# Editing an antibody Fv against a polymerase beta nucleotidyltransferase domain

The starting design is an antibody Fv that sits with both its heavy chain (HC) and light chain (LC) against the target, a polymerase beta nucleotidyltransferase domain-containing protein from the Parcubacteria group. All structures and binding outcomes here are computed, not measured.

Target: MEKKIKNITNQIVKRYKPEKVFLFGSFATGRAKKNSDVDLLVIKKTKERFTKRLLQVSGLVNSPMGTDILVYTPKEWKSALKEENYFVREIAQTGKLLYDRENKK

Starting design: VH: EVKLVESGGGLVKPGGSLKLSCAASGFDVDDHQMSWVRQTADKRLEWVASIQDEDDPHYSGSVKGRFTISRDIARNILYLQMSSLRSEDTAMYYCARSFLGMKNFAYWGQGTLVTVSA VL: DVVVTQTPLSLPVSLGDQASISCRSSQSVPSSNRNSQLEWYLQKPGQSPKLLIYKVSYRASGVPDRFSGSGSGTDFTLKISRVEAEDLGVYYCFQTLGNVYTFGGGTKLEIK

Co-folded model of the target and the binder:
């Protein structure tokens, strides 16, 4: 399970070149069930519209697991935190940082 | 600050038409799912229409074919063009915006009242 | 068509009591990802509705921890551990399944 999540993350990092990748949801909290999807938040500098980013990144990932990928820009991430968006704040507090370009881990 | 202000409500006869507007500020209307939700006098809430991509609006079955959701990106306005109005369309109409990447109603305007009566 | 049924329709409580509101959907809500949208909204008197709980159990901004959501499949519950006067209003559950968006009929929370 962890090995498959690492594989998905590596595909995104190499092919999409994001700033950060977070794991969130049931796999991040340890509440995953057999049929749970992998929830990933990708931070990527881009001028693409939100909906086109999903098409781009989903086309880069090959996995037998169901995946749900959400792509924010760094500015959108900051704005969502400022909005007191509980979803985004939960990711920031309890999500697992799987990749950070600046920290290389 | 996210702000949504609806306008264009009023009294209209059955079979008539009305165009509602929602002026948005603090975000761009084409970056989020935008929606219309209505509330009837008995306090029931009903989803009316949503749009995120220009080519992919979605409508409830009760309004499909009669209402058109659209937006003016340059002016940052969401619209609801209503036609063939019926008495059951009488409601307070709210404009709503999602959180980014979600299909929810995270922000709501104050509403604009539409009354369809002979 | 998706039918969403809330019970009870009216819930009189005393301040400090626990309150529980049930939401039942005619179709199972998949538990995967952000597109599995089982949510709760609160409309206080004279106000627009506000998002309270999203994705079954996540509290929206500013929502106190006395509110909790739970459930899966077709059966979902909103609990308020200690009702306060500011909690009065009408609670709606809300389900998204694909592009079909359905509200429950509402539950009025009122003080005895």

Numbering is sequential along each chain, and residues without an HC or LC label belong to the target. HC Leu100, in CDR-H3, nestles among Phe50, Tyr72 and Glu76. HC Asp53 hydrogen-bonds to Thr51, and HC Arg97 forms a salt bridge with Glu83. CDR-L1 reaches Asp37 and Asp68, while LC Tyr54 rests against Tyr86 and Phe87. Each step edits the running best, initially this design.

## 1. HC Asp53 and HC Leu100

What methionine in place of HC Asp53 and tyrosine in place of HC Leu100 produce is weaker predicted binding. The original residues hold Thr51 and the Phe50–Tyr72 surface, respectively. The variant cannot be placed reliably, so its contacts are unknown, and neither edit is kept.

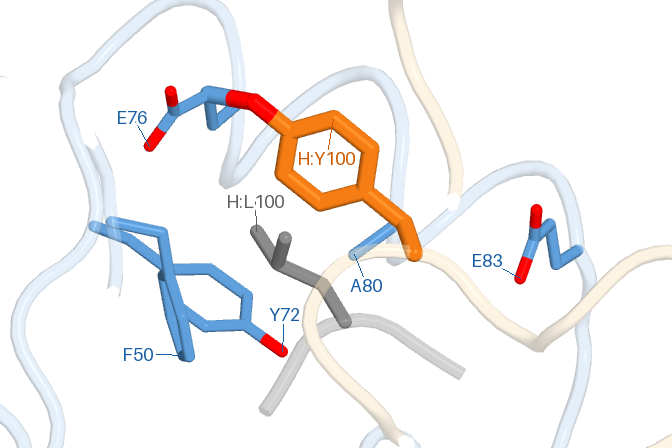
Tyrosine (new, orange) in place of HC Leu100 (old, gray), with target residues including Phe50, Tyr72 and Glu76 in blue. The close-ups each come from a single predicted structure, whose polar contacts are dashed; a bond that most other predictions lack is treated as absent in the text.

## 2. HC Leu100, LC Tyr54, LC Arg59 and LC Ser61

With phenylalanine in place of both HC Leu100 and LC Tyr54, tyrosine in place of LC Arg59 and glutamate in place of LC Ser61, the binder is predicted to hold the target less firmly. No dependable pose emerges. Possible costs include losing the LC Tyr54 hydrogen bond to the Phe87 backbone and putting an acid beside Glu84. The edits are dropped.

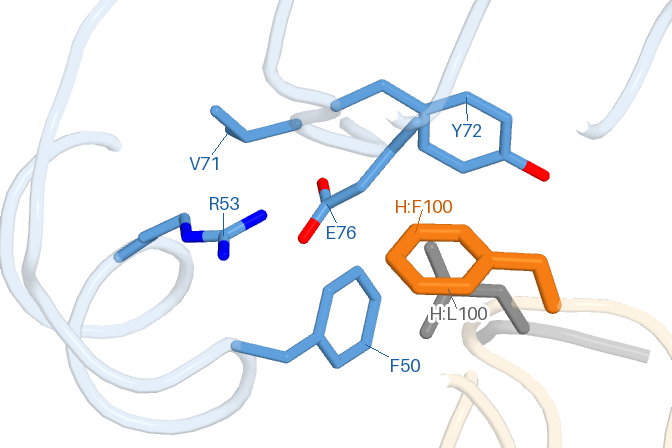
Phenylalanine in place of HC Leu100, with target Phe50, Tyr72 and Glu76.

## 3. HC Phe99

The variant with lysine in place of HC Phe99 is predicted to engage the target less strongly than the running best. The ring lies against Asn85, and a flexible, charged chain may replace that packing poorly, although the new pose is too uncertain to tell. The starting design stands.

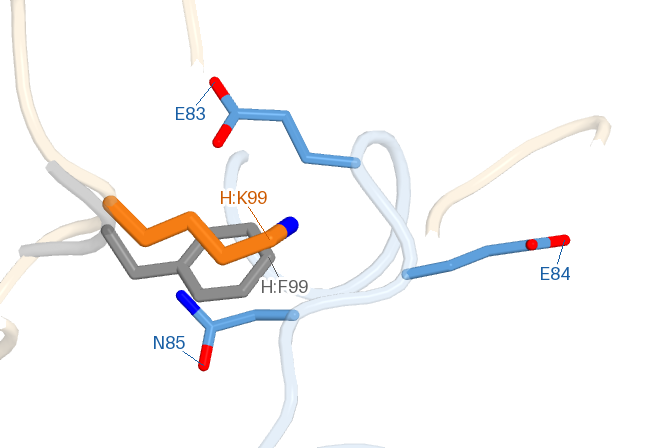
Lysine in place of HC Phe99, with target Glu83, Glu84 and Asn85.

## 4. LC Asn33

With serine in place of LC Asn33, predicted affinity rises sharply. The asparagine only grazes Asp37, Asp39 and Asp68, whereas serine hydrogen-bonds to Asp39 and Asp68 and sits against Phe24. A short hydroxyl donor seems to fit this acidic cluster better than the longer amide. Elsewhere, LC Tyr58 gains a hydrogen bond to Glu90. The edit is carried forward.

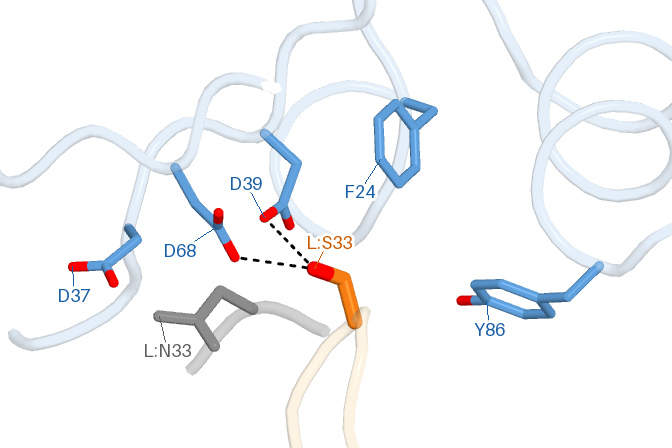
Serine in place of LC Asn33, with target Phe24, Asp37, Asp39 and Asp68.

## 5. HC Asp31 and HC Leu100

For predicted binding, arginine in place of HC Asp31 together with tyrosine in place of HC Leu100 is harmful. The aspartate lies near a like charge, Glu76, but arginine meets like charges of its own in Arg49 and Arg53. Tyrosine gains a hydrogen bond to Glu76 yet gives up the leucine's contact with Phe50, and the pose shifts. Either edit could be responsible, and both are dropped.

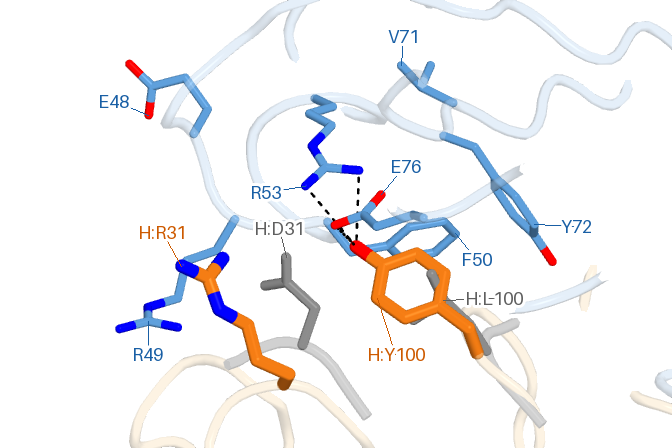
Tyrosine in place of HC Leu100 and arginine in place of HC Asp31, with target Arg49, Phe50, Arg53, Tyr72 and Glu76.

## 6. HC Asp31, HC Leu100, LC Tyr58 and LC Ser61

This step puts glutamate in place of HC Asp31, tryptophan in place of HC Leu100, aspartate in place of LC Tyr58 and phenylalanine in place of LC Ser61. The prediction is greatly reduced binding. Without a reliable pose, the reasons are conjecture: tryptophan may crowd the leucine's site, and aspartate may repel Glu90, the tyrosine's hydrogen-bond partner. None is kept.

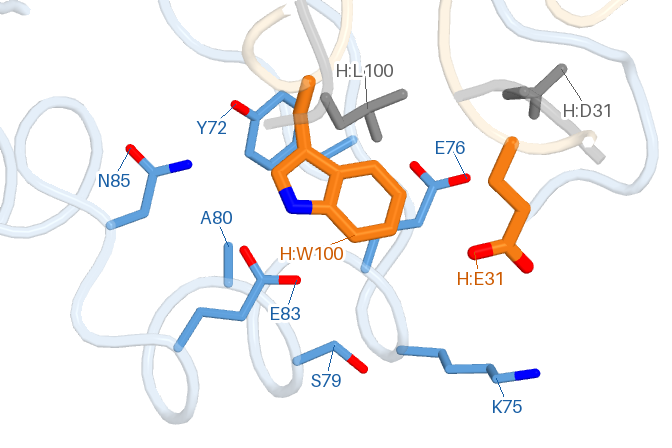
Tryptophan in place of HC Leu100 and glutamate in place of HC Asp31, with target Tyr72, Lys75 and Glu76.

## 7. HC Asp30 and HC Phe99

Tyrosine in place of HC Asp30 and valine in place of HC Phe99 produce much tighter predicted binding. Where the aspartate only brushes Arg49, tyrosine lies against it and adds a backbone hydrogen bond. Valine contacts Asn85 and Tyr86 instead of Glu83 and Asn85.

The pose shifts, and HC Asp31 leaves Glu76 for a salt bridge with Arg49, while LC Ser33 loses its bond to Asp68. Trading repulsion for attraction plausibly helps, though neither edit can be credited alone. Both are carried forward.

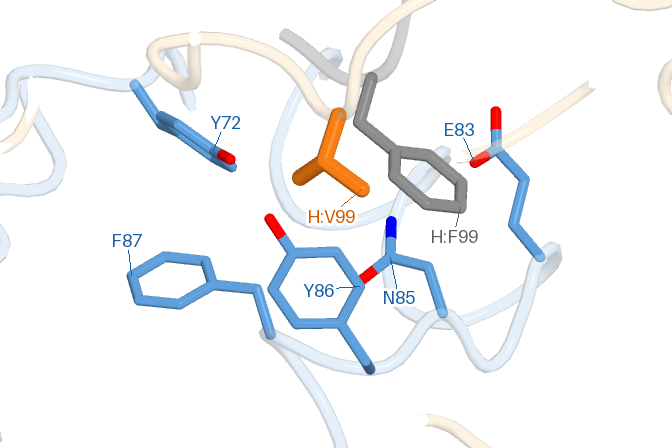
Valine in place of HC Phe99, with target Glu83, Asn85 and Tyr86.

## 8. HC Asp53 and HC Gly101

With alanine in place of HC Asp53 and tryptophan in place of HC Gly101, the binder is expected to hold the target far less firmly. The aspartate's hydrogen bonds along Arg49, Phe50 and Thr51 disappear, as do the bonds from HC Tyr30 and HC Asp31 to Arg49. Tryptophan meets Phe50 more fully than glycine does, apparently without compensating. Both edits are discarded.

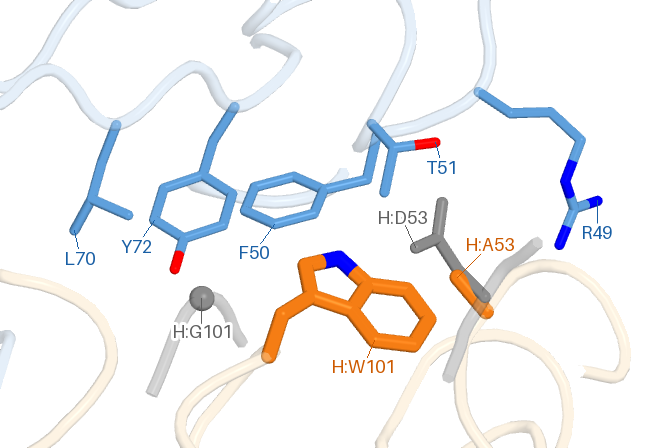
Alanine in place of HC Asp53 and tryptophan in place of HC Gly101, with target Arg49, Phe50 and Thr51.

## 9. HC Asp56

The variant with glutamine in place of HC Asp56 is predicted to engage the target about as strongly as the running best. Neither residue makes lasting contact, which probably explains why removing the charge matters little. The edit is not kept.

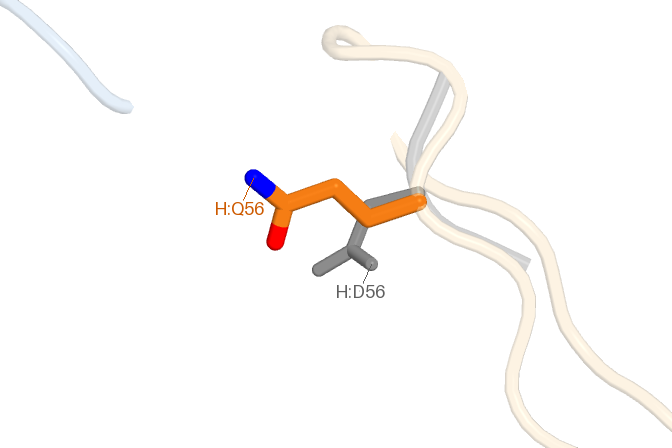
Glutamine in place of HC Asp56, with no target residue near enough to draw.

## 10. LC Ser57

With threonine in place of LC Ser57, computed affinity holds roughly steady. Serine only skims Arg31 and threonine has no consistent partner, so little seems to be at stake. The serine stays.

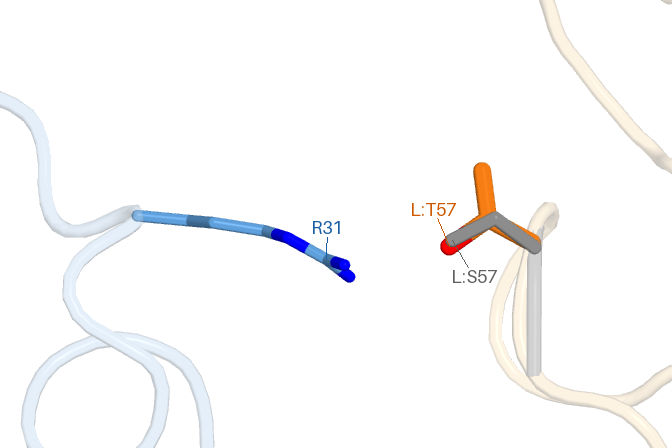
Threonine in place of LC Ser57, with target Arg31.

## 11. HC His32

For predicted binding, phenylalanine in place of HC His32 is largely inconsequential. Neither ring keeps in contact with the target, and the running best is unchanged.

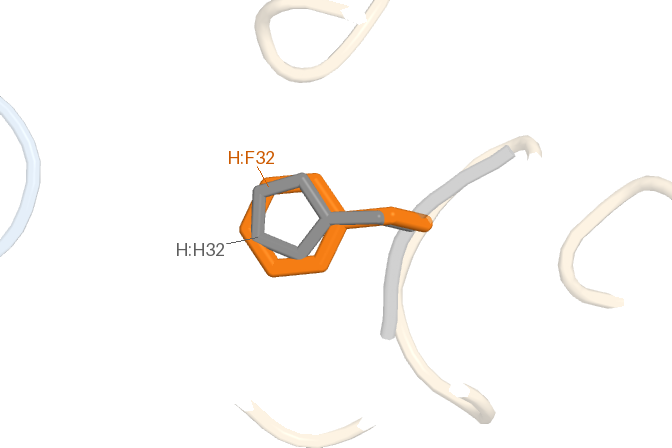
Phenylalanine in place of HC His32, with no target residue close enough to show.

## 12. HC Tyr30, HC Arg97, HC Leu100 and HC Met102

This step puts leucine in place of HC Tyr30, glutamate in place of HC Arg97, isoleucine in place of HC Leu100 and arginine in place of HC Met102. The prediction is much weaker binding, with no trustworthy pose. Glutamate would turn the salt bridge with Glu83 into a repulsion, and arginine would bring charge to a nonpolar contact with Phe87, but neither effect is isolated. All are dropped.

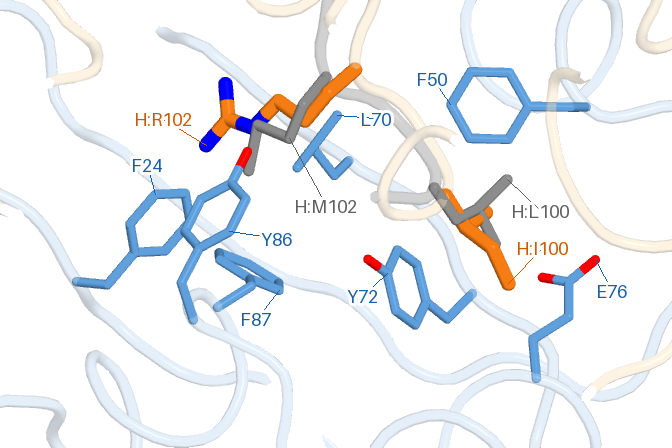
Isoleucine in place of HC Leu100 and arginine in place of HC Met102, with target Phe50, Leu70, Tyr72 and Phe87.

## 13. HC Asp28, HC His32, HC Gln52 and HC Met102

Threonine in place of HC Asp28, with phenylalanine in place of each of HC His32, HC Gln52 and HC Met102, produces tighter predicted binding. HC Phe52 settles against Phe50, where glutamine only grazes Thr51. HC Phe102 keeps the methionine's contact with Phe87 and also reaches Leu70. This added hydrophobic packing may outweigh a lost hydrogen bond from HC Asp53 to the Phe50 backbone. The other edited positions make no stable contact, although indirect effects remain possible. All four edits are carried forward.

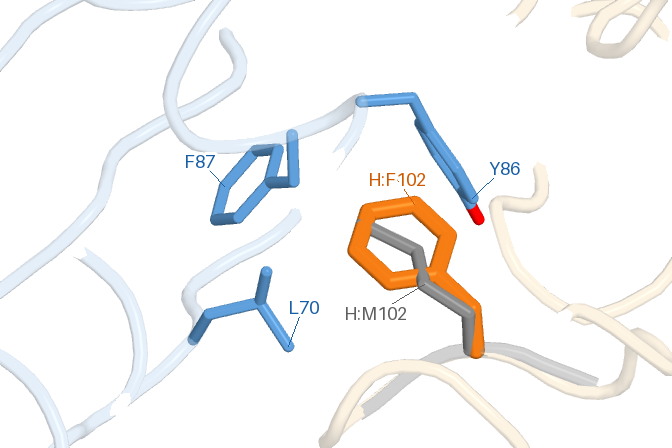
Phenylalanine in place of HC Met102, with target Leu70, Tyr86 and Phe87.

## 14. HC Gly101 and LC Tyr54

With phenylalanine in place of HC Gly101 and histidine in place of LC Tyr54, the modelled binder holds the target far less firmly. The new phenylalanine contacts Phe50 and Tyr72 while HC Leu100 loses Phe50, suggesting competition for one surface. Histidine stays against Tyr86 but lacks the tyrosine's hydrogen bond to Glu90. Neither edit is kept.

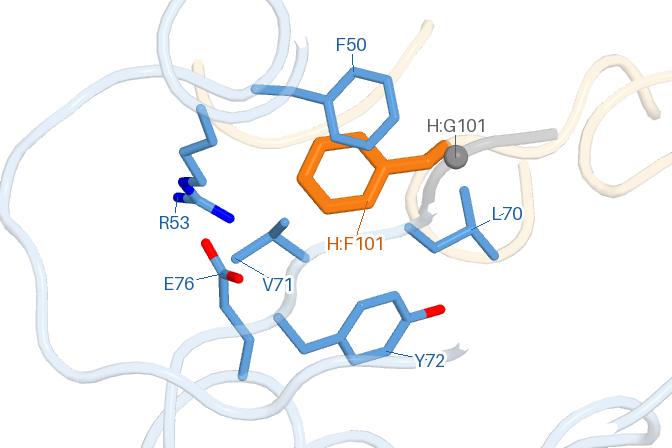
Phenylalanine in place of HC Gly101, with target Phe50, Leu70 and Tyr72.

## 15. HC Asp31, HC Phe52, HC Phe102 and HC Asn104

The variant with glutamine in place of HC Asp31, leucine in place of HC Phe52, methionine in place of HC Phe102 and tyrosine in place of HC Asn104 is predicted to engage the target much less strongly than the running best. In that order, the positions lose the Arg49 salt bridge, the Phe50 contact, the Leu70 contact and the Tyr86 hydrogen bond. The pose shifts, and the leucine's new backbone bond to Arg49 appears insufficient to compensate. The edits are discarded.

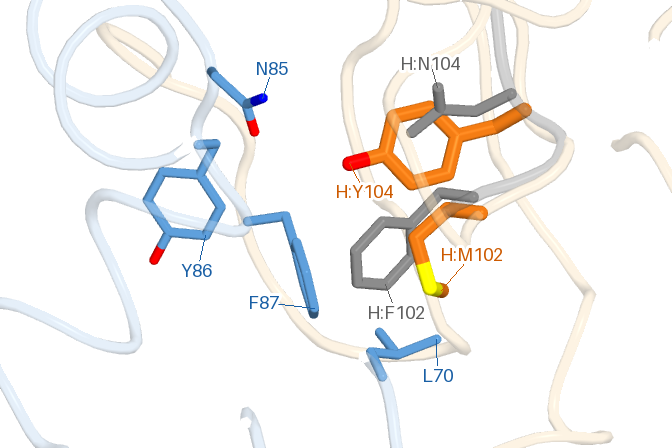
Methionine in place of HC Phe102 and tyrosine in place of HC Asn104, with target Leu70, Asn85, Tyr86 and Phe87.

## 16. HC Asp53 and HC Leu100

With tyrosine in place of HC Asp53 and proline in place of HC Leu100, predicted affinity falls steeply. Tyrosine exchanges the aspartate's salt bridge to Arg49 and hydrogen bonds to Thr51 for contact with Phe50, which HC Phe52 then loses. Proline retains Phe50 and Tyr72 but not Glu76. The lost polar network is a likely cause, though proline may contribute. Both are dropped.

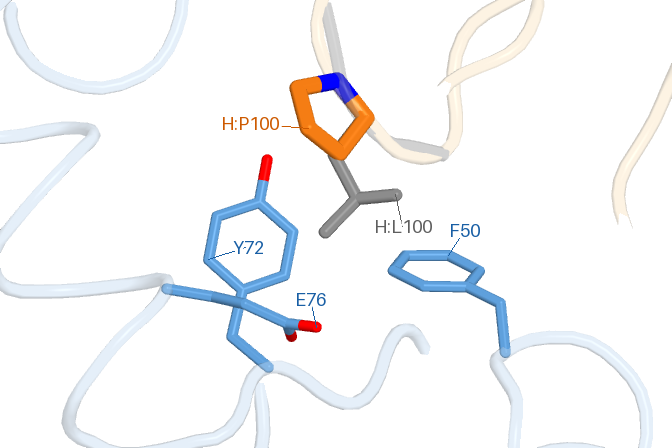
Proline in place of HC Leu100, with target Phe50, Tyr72 and Glu76.

## The resulting design

The overall best is the design from step 13, which also carries the edits of steps 4 and 7. It is predicted to bind far better than the start, through a confidently modelled interface.

Final design: VH: EVKLVESGGGLVKPGGSLKLSCAASGFTVYDFQMSWVRQTADKRLEWVASIFDEDDPHYSGSVKGRFTISRDIARNILYLQMSSLRSEDTAMYYCARSVLGFKNFAYWGQGTLVTVSA VL: DVVVTQTPLSLPVSLGDQASISCRSSQSVPSSSRNSQLEWYLQKPGQSPKLLIYKVSYRASGVPDRFSGSGSGTDFTLKISRVEAEDLGVYYCFQTLGNVYTFGGGTKLEIK

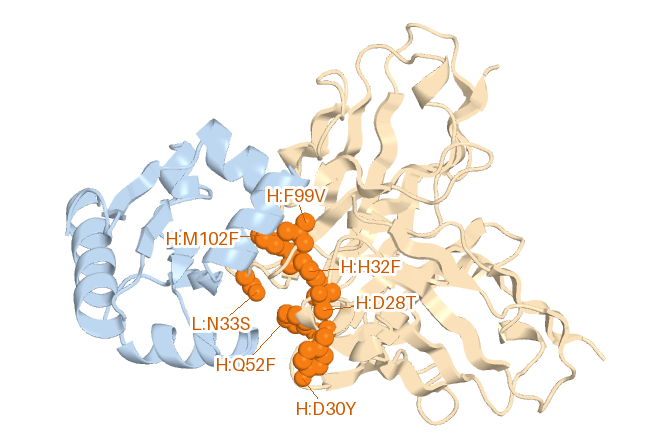
The final complex, with the target pale blue, the binder pale orange and side chains that differ from the start as orange spheres.

## What this target wants from a binder

Around Arg49 and Thr51, the predictions favor acidic partners, HC Asp31 and HC Asp53, with HC Tyr30 lying against the arginine. On the surface formed by Phe50, Leu70, Tyr72 and Phe87, they favor hydrophobic side chains: HC Leu100 and the rings of HC Phe52 and HC Phe102. Compact HC Val99, polar HC Asn104 and aromatic LC Tyr54 meet Tyr86, while basic HC Arg97 and LC Lys55 pair with Glu83 and Glu90. The small hydroxyl side chain of LC Ser33 gives the only gain traced to a single edit, although its initial contacts do not persist in the final model.

The predictions disfavor lysine at HC 99. Every variant that replaces HC Asp53 or HC Leu100, or puts a large ring at HC Gly101, also fares worse, though always with other edits present. More broadly, they argue against introducing like-charge pairs, or adding bulk at the expense of existing salt bridges and hydrogen bonds.